# Designing a minibinder against a cyanobacterial DUF6883 protein

The target was a DUF6883 domain-containing protein from Cyanophyceae.

Target sequence: MKLPNFQNAFIDIQKLRDYSLNQNHSRGKHKARLFAAILDLQSADADILEEIIRNAINQEEAILGMQDQYGQRYTVDFEITRNQNTAPVRTTWIIRPDEDFPRLTSCFIVRKR

Starting binder: MEEEYLEAFEKLSNKEKKKVLEAILEIEATDTASPEYKEFLKKVFGSEDNAMDFFEYFFDYLPEEYKKLLKQ

The predicted pose of the binder on its target:
Amino acid sequence: MKLPNFQNAFIDIQKLRDYSLNQNHSRGKHKARLFAAILDLQSADADILEEIIRNAINQEEAILGMQDQYGQRYTVDFEITRNQNTAPVRTTWIIRPDEDFPRLTSCFIVRKR
Amino acid sequence: MEEEYLEAFEKLSNKEKKKVLEAILEIEATDTASPEYKEFLKKVFGSEDNAMDFFEYFFDYLPEEYKKLLKQ
Repeated sequence: MKLPNFQNAFIDIQKLRDYSLNQNHSRGKHKARLFAAILDLQSADADILEEIIRNAINQEEAILGMQDQYGQRYTVDFEITRNQNTAPVRTTWIIRPDEDFPRLTSCFIVRKR
Repeated sequence: MEEEYLEAFEKLSNKEKKKVLEAILEIEATDTASPEYKEFLKKVFGSEDNAMDFFEYFFDYLPEEYKKLLKQ
């Protein structure tokens, strides 16, 4: 199944720029460093990453996650290839109880154990 | 290393495990958490960043028993 209502998905581009791709963010810097080092995606590239994610949720299947007080969660995994480097990326999503569209909650490169 | 975070989590009581998972899910959903949750994550993992790394890379490998701690 695809992410429900993916065409109306909410992606907070400010969060992509200031958290997911921000190498100086206190909580997210390790994730941002991987995006920069492997895929050459930095804070200035937040719009590029958003476009990649929107294309991915249109084409890839979602995995149903847990439901909690914040809503129903989903995961969409896909690969990004840039400059001959390929990395697996996980995006996580939530549909809040009073809404019918998914919100991007997290975006990171999946590291192998 | 990320395995250190899994070891720290496994040492916790079930009550503490639930608190860790609740705090992380709140941060993921809302971008913040209560000061009590933030301080607890720092105590267990050294930083909130380490706690988020633990959750994002190891959550799928947690026994379902631990994920059930989050059920209503």

All structures and outcomes described here were computed from models of the interface, and none was measured.

## The face of helix 4

The first variant was Y57F+F59Y, in binder helix 4. Tyr57 had rested on the target's Phe108, Val110 and Arg111 and hydrogen-bonded to its Ile109 backbone, while Phe59 touched target Met66. Computed binding went up sharply, making this the best design so far. Phe57 lay along target Arg111, Lys112 and Arg113, and Tyr59 met target Thr75, Arg90 and Thr92. Aromatic rings can cover the long stems of basic side chains, which may explain the pair's gain.

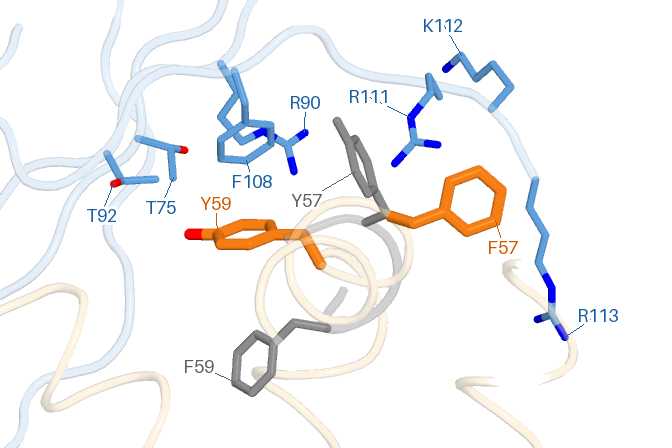
Y57F+F59Y near target Thr75, Arg90, Thr92 and Arg111 to Arg113, with old side chains gray, new ones orange and target residues blue. The close-ups each come from a single predicted structure, whose polar contacts are dashed; the discussion ignores those that don't recur across predictions.

D31G+Y59W changed Tyr59 along with Asp31, a binder loop residue salt-bridged to target Lys15. It ranked far lower. Trp59 stayed on the same patch, hydrogen-bonding to target Thr75, but Gly31 kept only a backbone hydrogen bond to target Arg27. The missing charge pair or the bulkier ring could have been responsible.

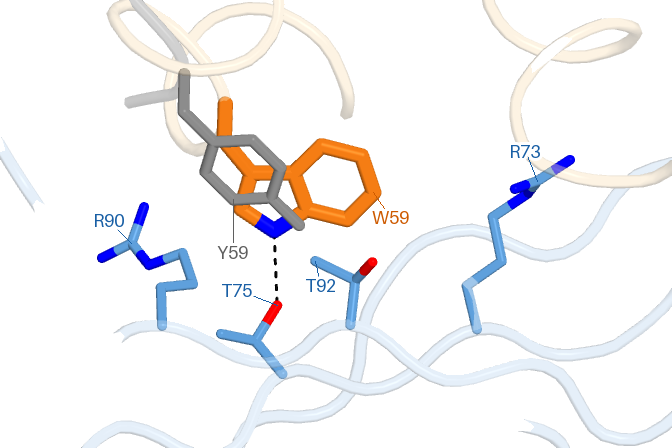
Y59W beside target Arg73, Thr75, Arg90 and Thr92.

D49E+Y59E again replaced Tyr59, now with helix 4's Asp49, which hydrogen-bonded to the target backbone from Gly28 to His30 and to the His30 side chain. The pair was predicted to be severely damaging. Glu49 traded that network for a salt bridge to target Lys29, and Glu59 only grazed target Arg90. Complementary charge apparently could not replace a close fit.

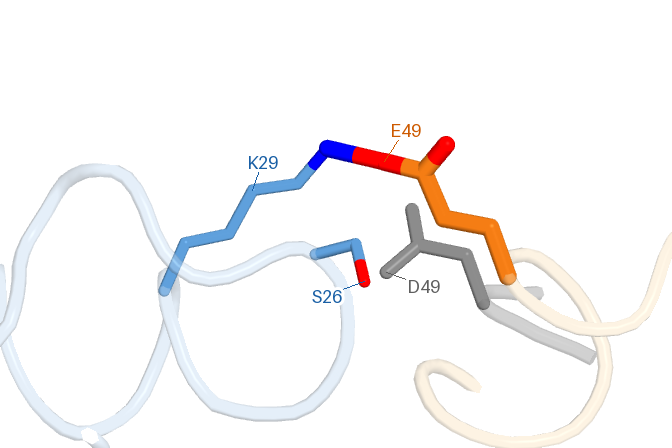
D49E near target Ser26 and Lys29, with the old binder laid onto the new pose.

In E56S+Y59T, Tyr59 was changed together with Glu56, which contacted target His30 and Phe108 and formed a salt bridge with target Lys31. The variant ranked much lower, and no reliable bound arrangement emerged. Shortening both side chains probably removed too much of helix 4's grip.

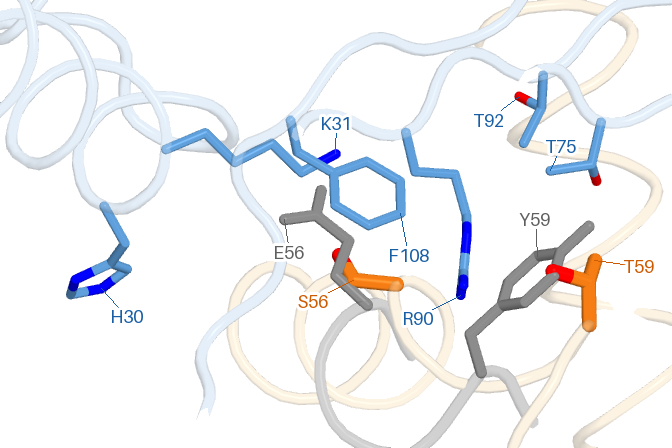
E56S+Y59T with target His30, Lys31, Thr75, Arg90, Thr92 and Phe108.

## Around the target's Arg27 to Lys31

I27L+E56D altered Glu56 and helix 2's Ile27, which leaned on target Arg27. Computed binding dropped steeply. Asp56 still paired with target Lys31 but no longer reached His30, Leu27 found no stable partner, and the binder shifted. Even these conservative substitutions seemed to disturb its seating.

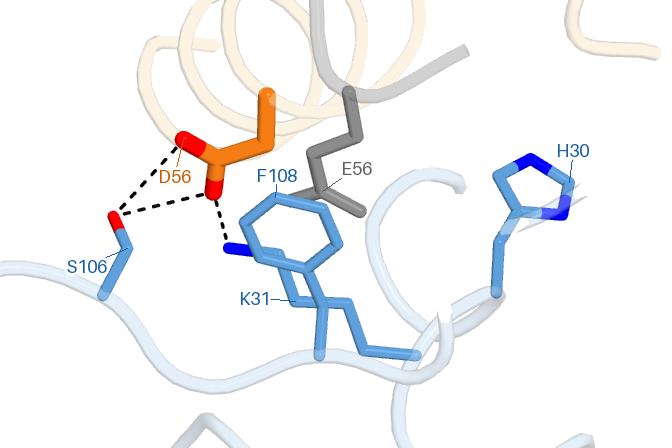
E56D among target His30, Lys31, Ser106 and Phe108.

L25E+D49Q replaced Asp49 and Leu25, a helix 2 residue lying against target Met66 and Arg73. This was predicted to be highly damaging, and the binder's placement became uncertain. Disrupting Asp49's hydrogen bonds is a plausible cause, although Glu25 may have contributed.

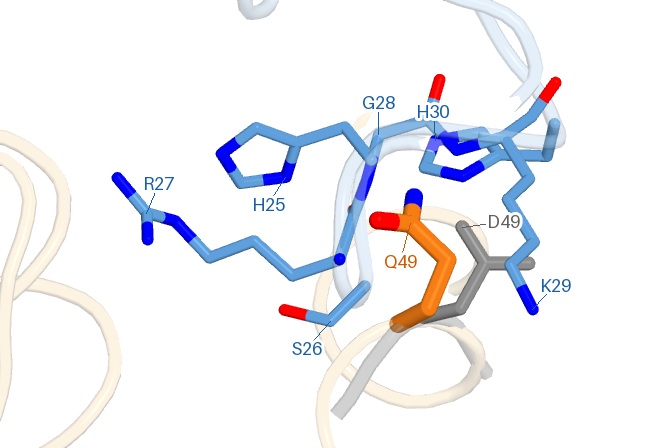
D49Q beside target His25 to His30, with the variant laid onto the earlier design's pose.

D49E+D60E lengthened both Asp49 and Asp60, the binder's salt-bridge partner for target Arg90. It ranked far below the best design so far. Glu60 preserved its bridge, whereas Glu49 lost the hydrogen bonds to the target's Gly28 and Lys29 backbone. The shorter aspartate probably fitted that turn better.

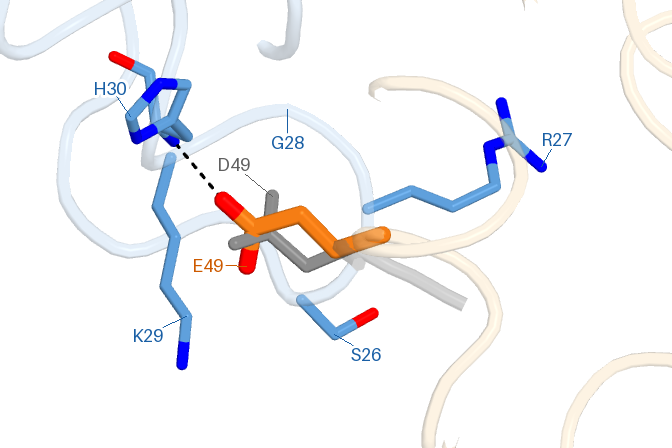
D49E against target Ser26 to His30.

E56D+F57Y shortened Glu56 and restored tyrosine in place of Phe57, which lay along the target's Arg111 to Arg113 tail. Computed binding went down heavily. Asp56 again missed target His30, and Tyr57 touched target Phe108 and Arg111 but left Lys112 and Arg113. Either loss could have mattered.

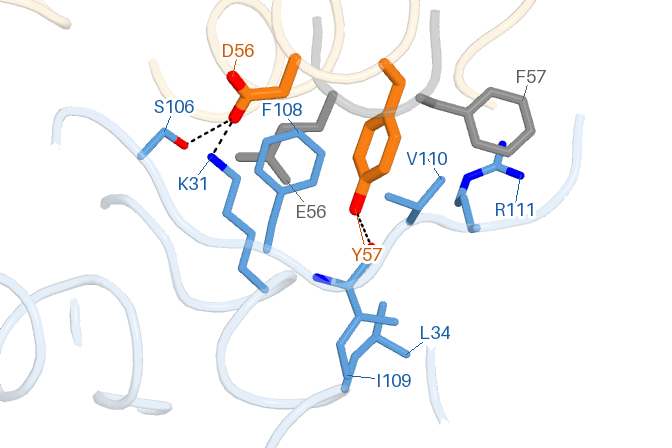
E56D+F57Y near target Lys31, Ser106, Phe108 and Arg111.

## The target's tail, His30 and Phe108

E3Q+L6T changed helix 1, where Glu3 formed a salt bridge with target Arg113 and Leu6 brushed the same residue. The prediction was strongly damaging. Neither replacement held a contact, and binder Asp49 lost hydrogen bonds elsewhere. Leu6 may have supported the binder's fold, but the contacts left the size of the drop unexplained.

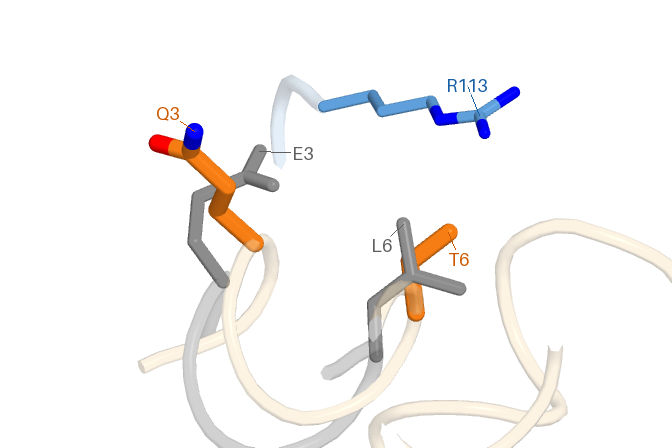
E3Q+L6T near target Arg113.

D53Q+P63T replaced Asp53, which touched target His30 and paired with target Arg111, and Pro63, which skimmed target Met66. The variant ranked higher and became the best design so far. Gln53 stayed against His30 without the salt bridge, while Thr63 and binder Phe55 both settled onto Met66. Better cover of this methionine, or removing a proline from helix 4, may have outweighed the lost charge pairs, which included Glu3's.

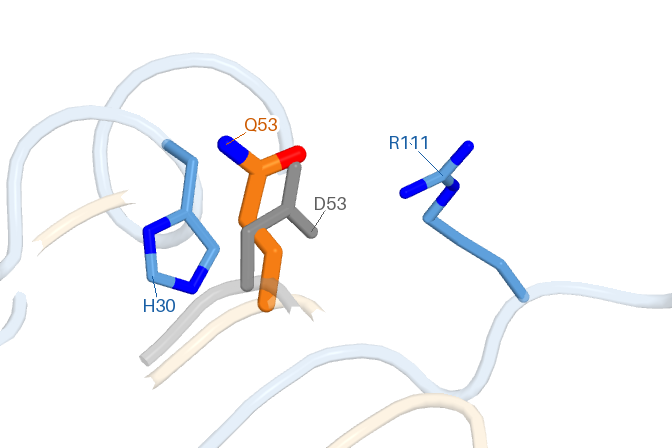
D53Q with target His30 and Arg111.

E28I+E56Q neutralized Glu56 and helix 2's Glu28, which hydrogen-bonded to target Thr92 and Ser106. Computed binding fell a long way. Ile28 merely rested on target Thr105, and Gln56 retained only target Phe108. Both sites likely needed the polar interactions that the glutamates had supplied.

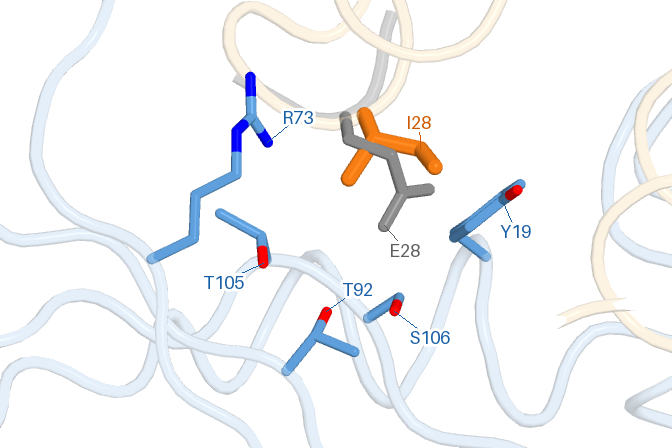
E28I among target Tyr19, Arg73, Thr92, Thr105 and Ser106.

M52S+E56Y substituted Glu56 and the nearby Met52, which lay against target Arg27. It ranked much lower. Ser52 made only glancing contacts. Tyr56 lay on target Lys31 and Phe108 and hydrogen-bonded to target Ser106, but that apparently did not repay the lost salt bridge and methionine packing.

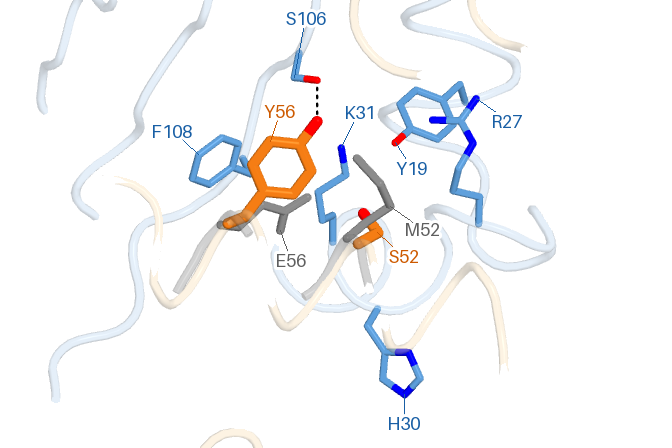
M52S+E56Y near target Arg27, His30, Lys31, Ser106 and Phe108.

## Helix 2 and the adjoining loop

L25D+A29L changed Leu25, still on target Met66 and Arg73, and Ala29, which touched target Tyr70. The pair was predicted to be tolerated, ranking about level, and was not carried forward. Asp25 formed a salt bridge with Arg73 but sat near the like-charged target Asp68, while Leu29 reached both Tyr70 and target Ile94. Gains and losses may have cancelled.

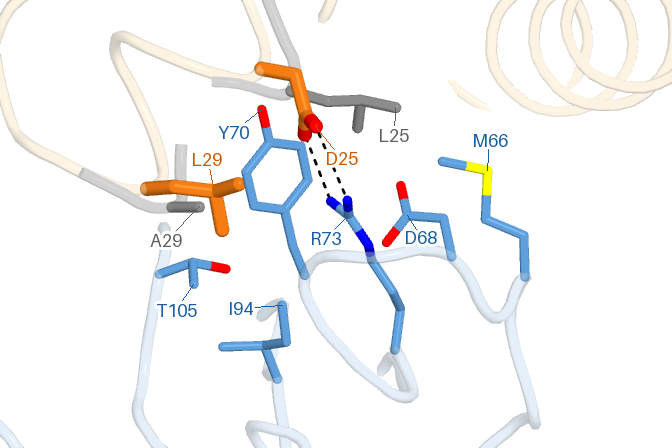
L25D+A29L with target Met66, Asp68, Tyr70, Arg73 and Ile94.

L25H+D31W put rings in place of Leu25 and of Asp31, the partner of target Lys15. Computed binding went down drastically, and the model could not place the binder with confidence. Crowding or the missing salt bridge might have been the cause.

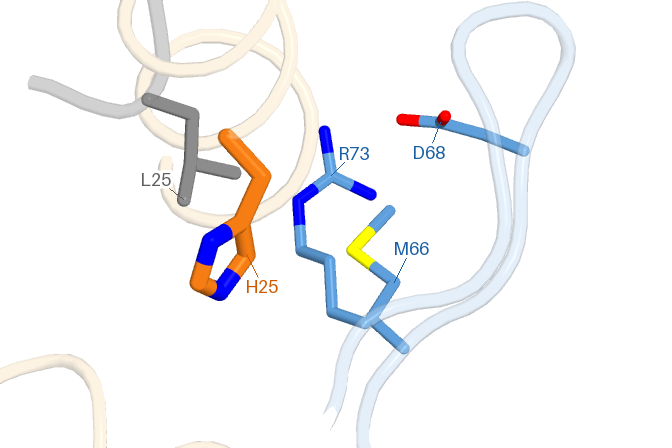
L25H near target Met66, Asp68 and Arg73.

I27T+E28D trimmed Ile27, on target Arg27, and Glu28, bonded to target Thr92 and Ser106. This variant ranked far lower. Thr27 still touched Arg27, but Asp28 engaged target Arg73 and Thr105 instead of glutamate's partners. Keeping the charge without the reach was perhaps insufficient.

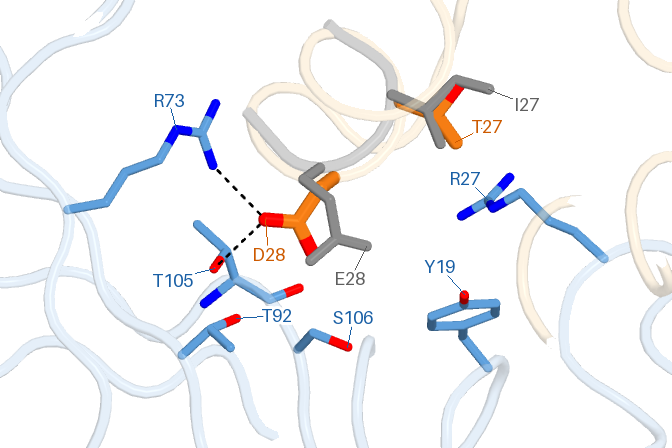
I27T+E28D with target Arg27, Arg73, Thr92, Thr105 and Ser106.

D31G+Q53D removed Asp31's side chain from target Lys15 and returned Gln53, on target His30, to aspartate. It was predicted to be very damaging. Both new residues made only faint contact, and binder Ile27 and Glu28 lost their previous partners. As with the earlier Gly31 variant, a looser loop may have unsettled helix 2.

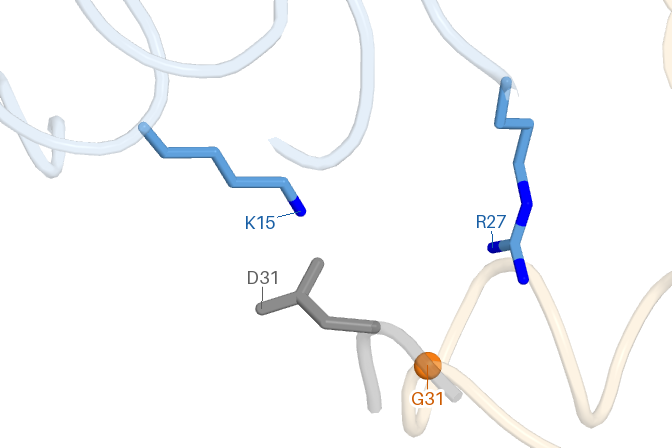
D31G near target Lys15 and Arg27.

## The binder's N-terminus and polar contacts

M1S+E4K changed Met1 and Glu4, neither of which had a lasting contact with the target. Computed binding went up, and the variant became the best design so far. The new residues stayed clear too, though binder Glu3 regained target Arg113 and binder Tyr59 slipped off target Arg90. The benefit was presumably indirect, perhaps through the positioning of helix 1.

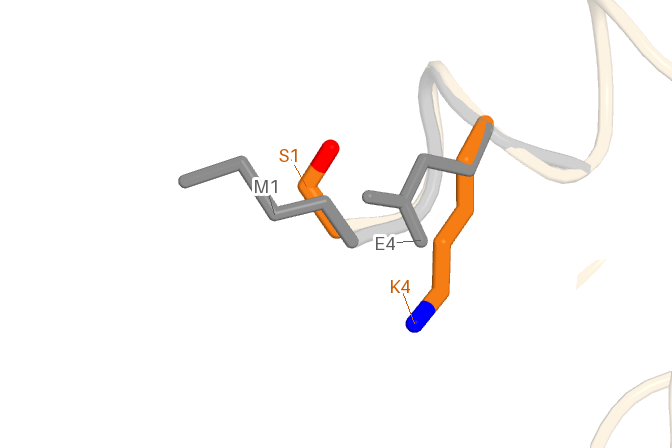
M1S+E4K, with no target residue close enough to be drawn.

E2Y+F57W replaced Glu2, salt-bridged to target Arg111, and enlarged Phe57 on the target's tail. It ranked far lower. Trp57 kept the same neighbors, but Tyr2 held no contact and binder Glu3 lost its bridge as well. Releasing helix 1 from the basic tail probably contributed.

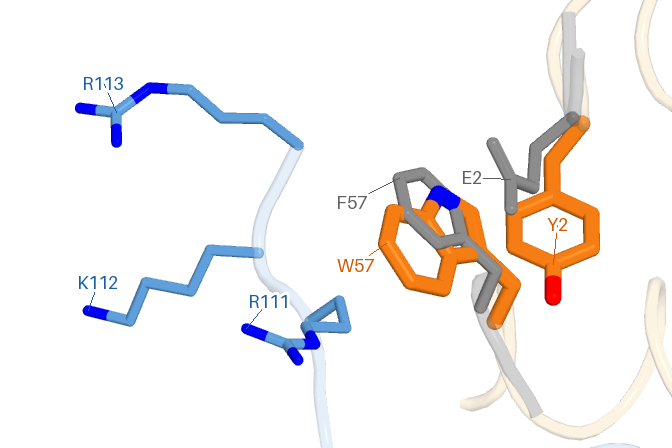
E2Y+F57W beside target Arg111, Lys112 and Arg113.

E28T+Q53L changed Glu28, at target Thr92 and Ser106, and Gln53, at target His30. The pair was predicted to be damaging, though less so than the other setbacks. Leu53 still touched His30, while Thr28 hydrogen-bonded to target Arg73 instead. Once more, a shorter residue 28 seemed unable to reach glutamate's partners.

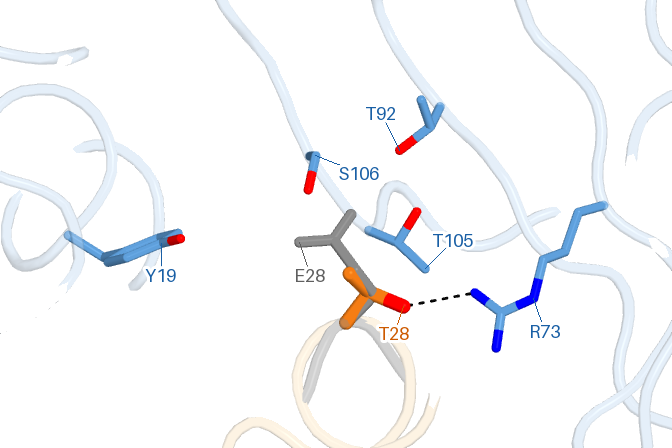
E28T among target Tyr19, Arg73, Thr92, Thr105 and Ser106.

## The whole interface

The best design overall carried M1S+E4K+D53Q+Y57F+F59Y+P63T. It ranked far higher than the starting binder, with a confidently predicted interface.

Final binder: SEEKYLEAFEKLSNKEKKKVLEAILEIEATDTASPEYKEFLKKVFGSEDNAMQFFEFFYDYLTEEYKKLLKQ

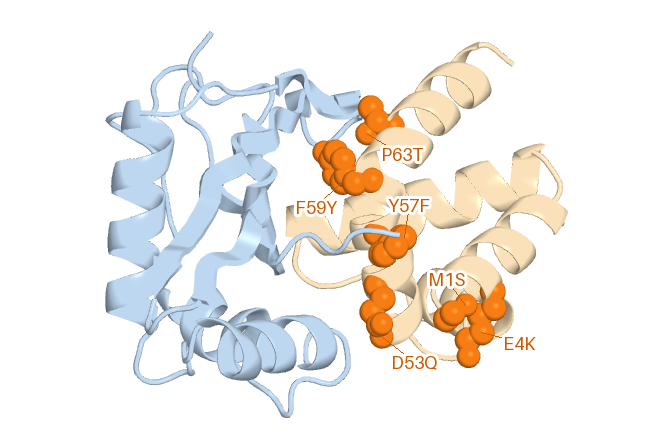
The final complex, with the target pale blue, the binder pale orange and side chains that differ from the start as orange spheres.

Because substitutions always came in pairs, preferences at single positions remain inferences. The predictions favored acidic binder residues of the proper length against this largely basic surface: Asp49 at the target's Gly28 to His30 turn, Glu56 at its His30 and Lys31, and Glu28 at its Thr92 and Ser106. They also favored keeping binder Asp31 on target Lys15, Asp60 on target Arg90, and Glu2 and Glu3 on the target's arginine tail.

For packing, the models preferred binder Phe57 along that tail, Tyr59 over target Thr75 and Thr92, and Ile27 and Met52 against target Arg27. Neutral Gln53 at target His30 and Thr63 at target Met66 were favored together, while binder positions 25 and 29 showed some room for joint change.

The predictions argued against swapping aspartate and glutamate at binder positions 28, 49 and 56, removing those charges, or giving up Asp31. They also disfavored variants with tryptophan at 57 or 59, or without a ring at 59. A new salt bridge was no guarantee of better computed binding when it displaced well-fitted hydrogen bonds.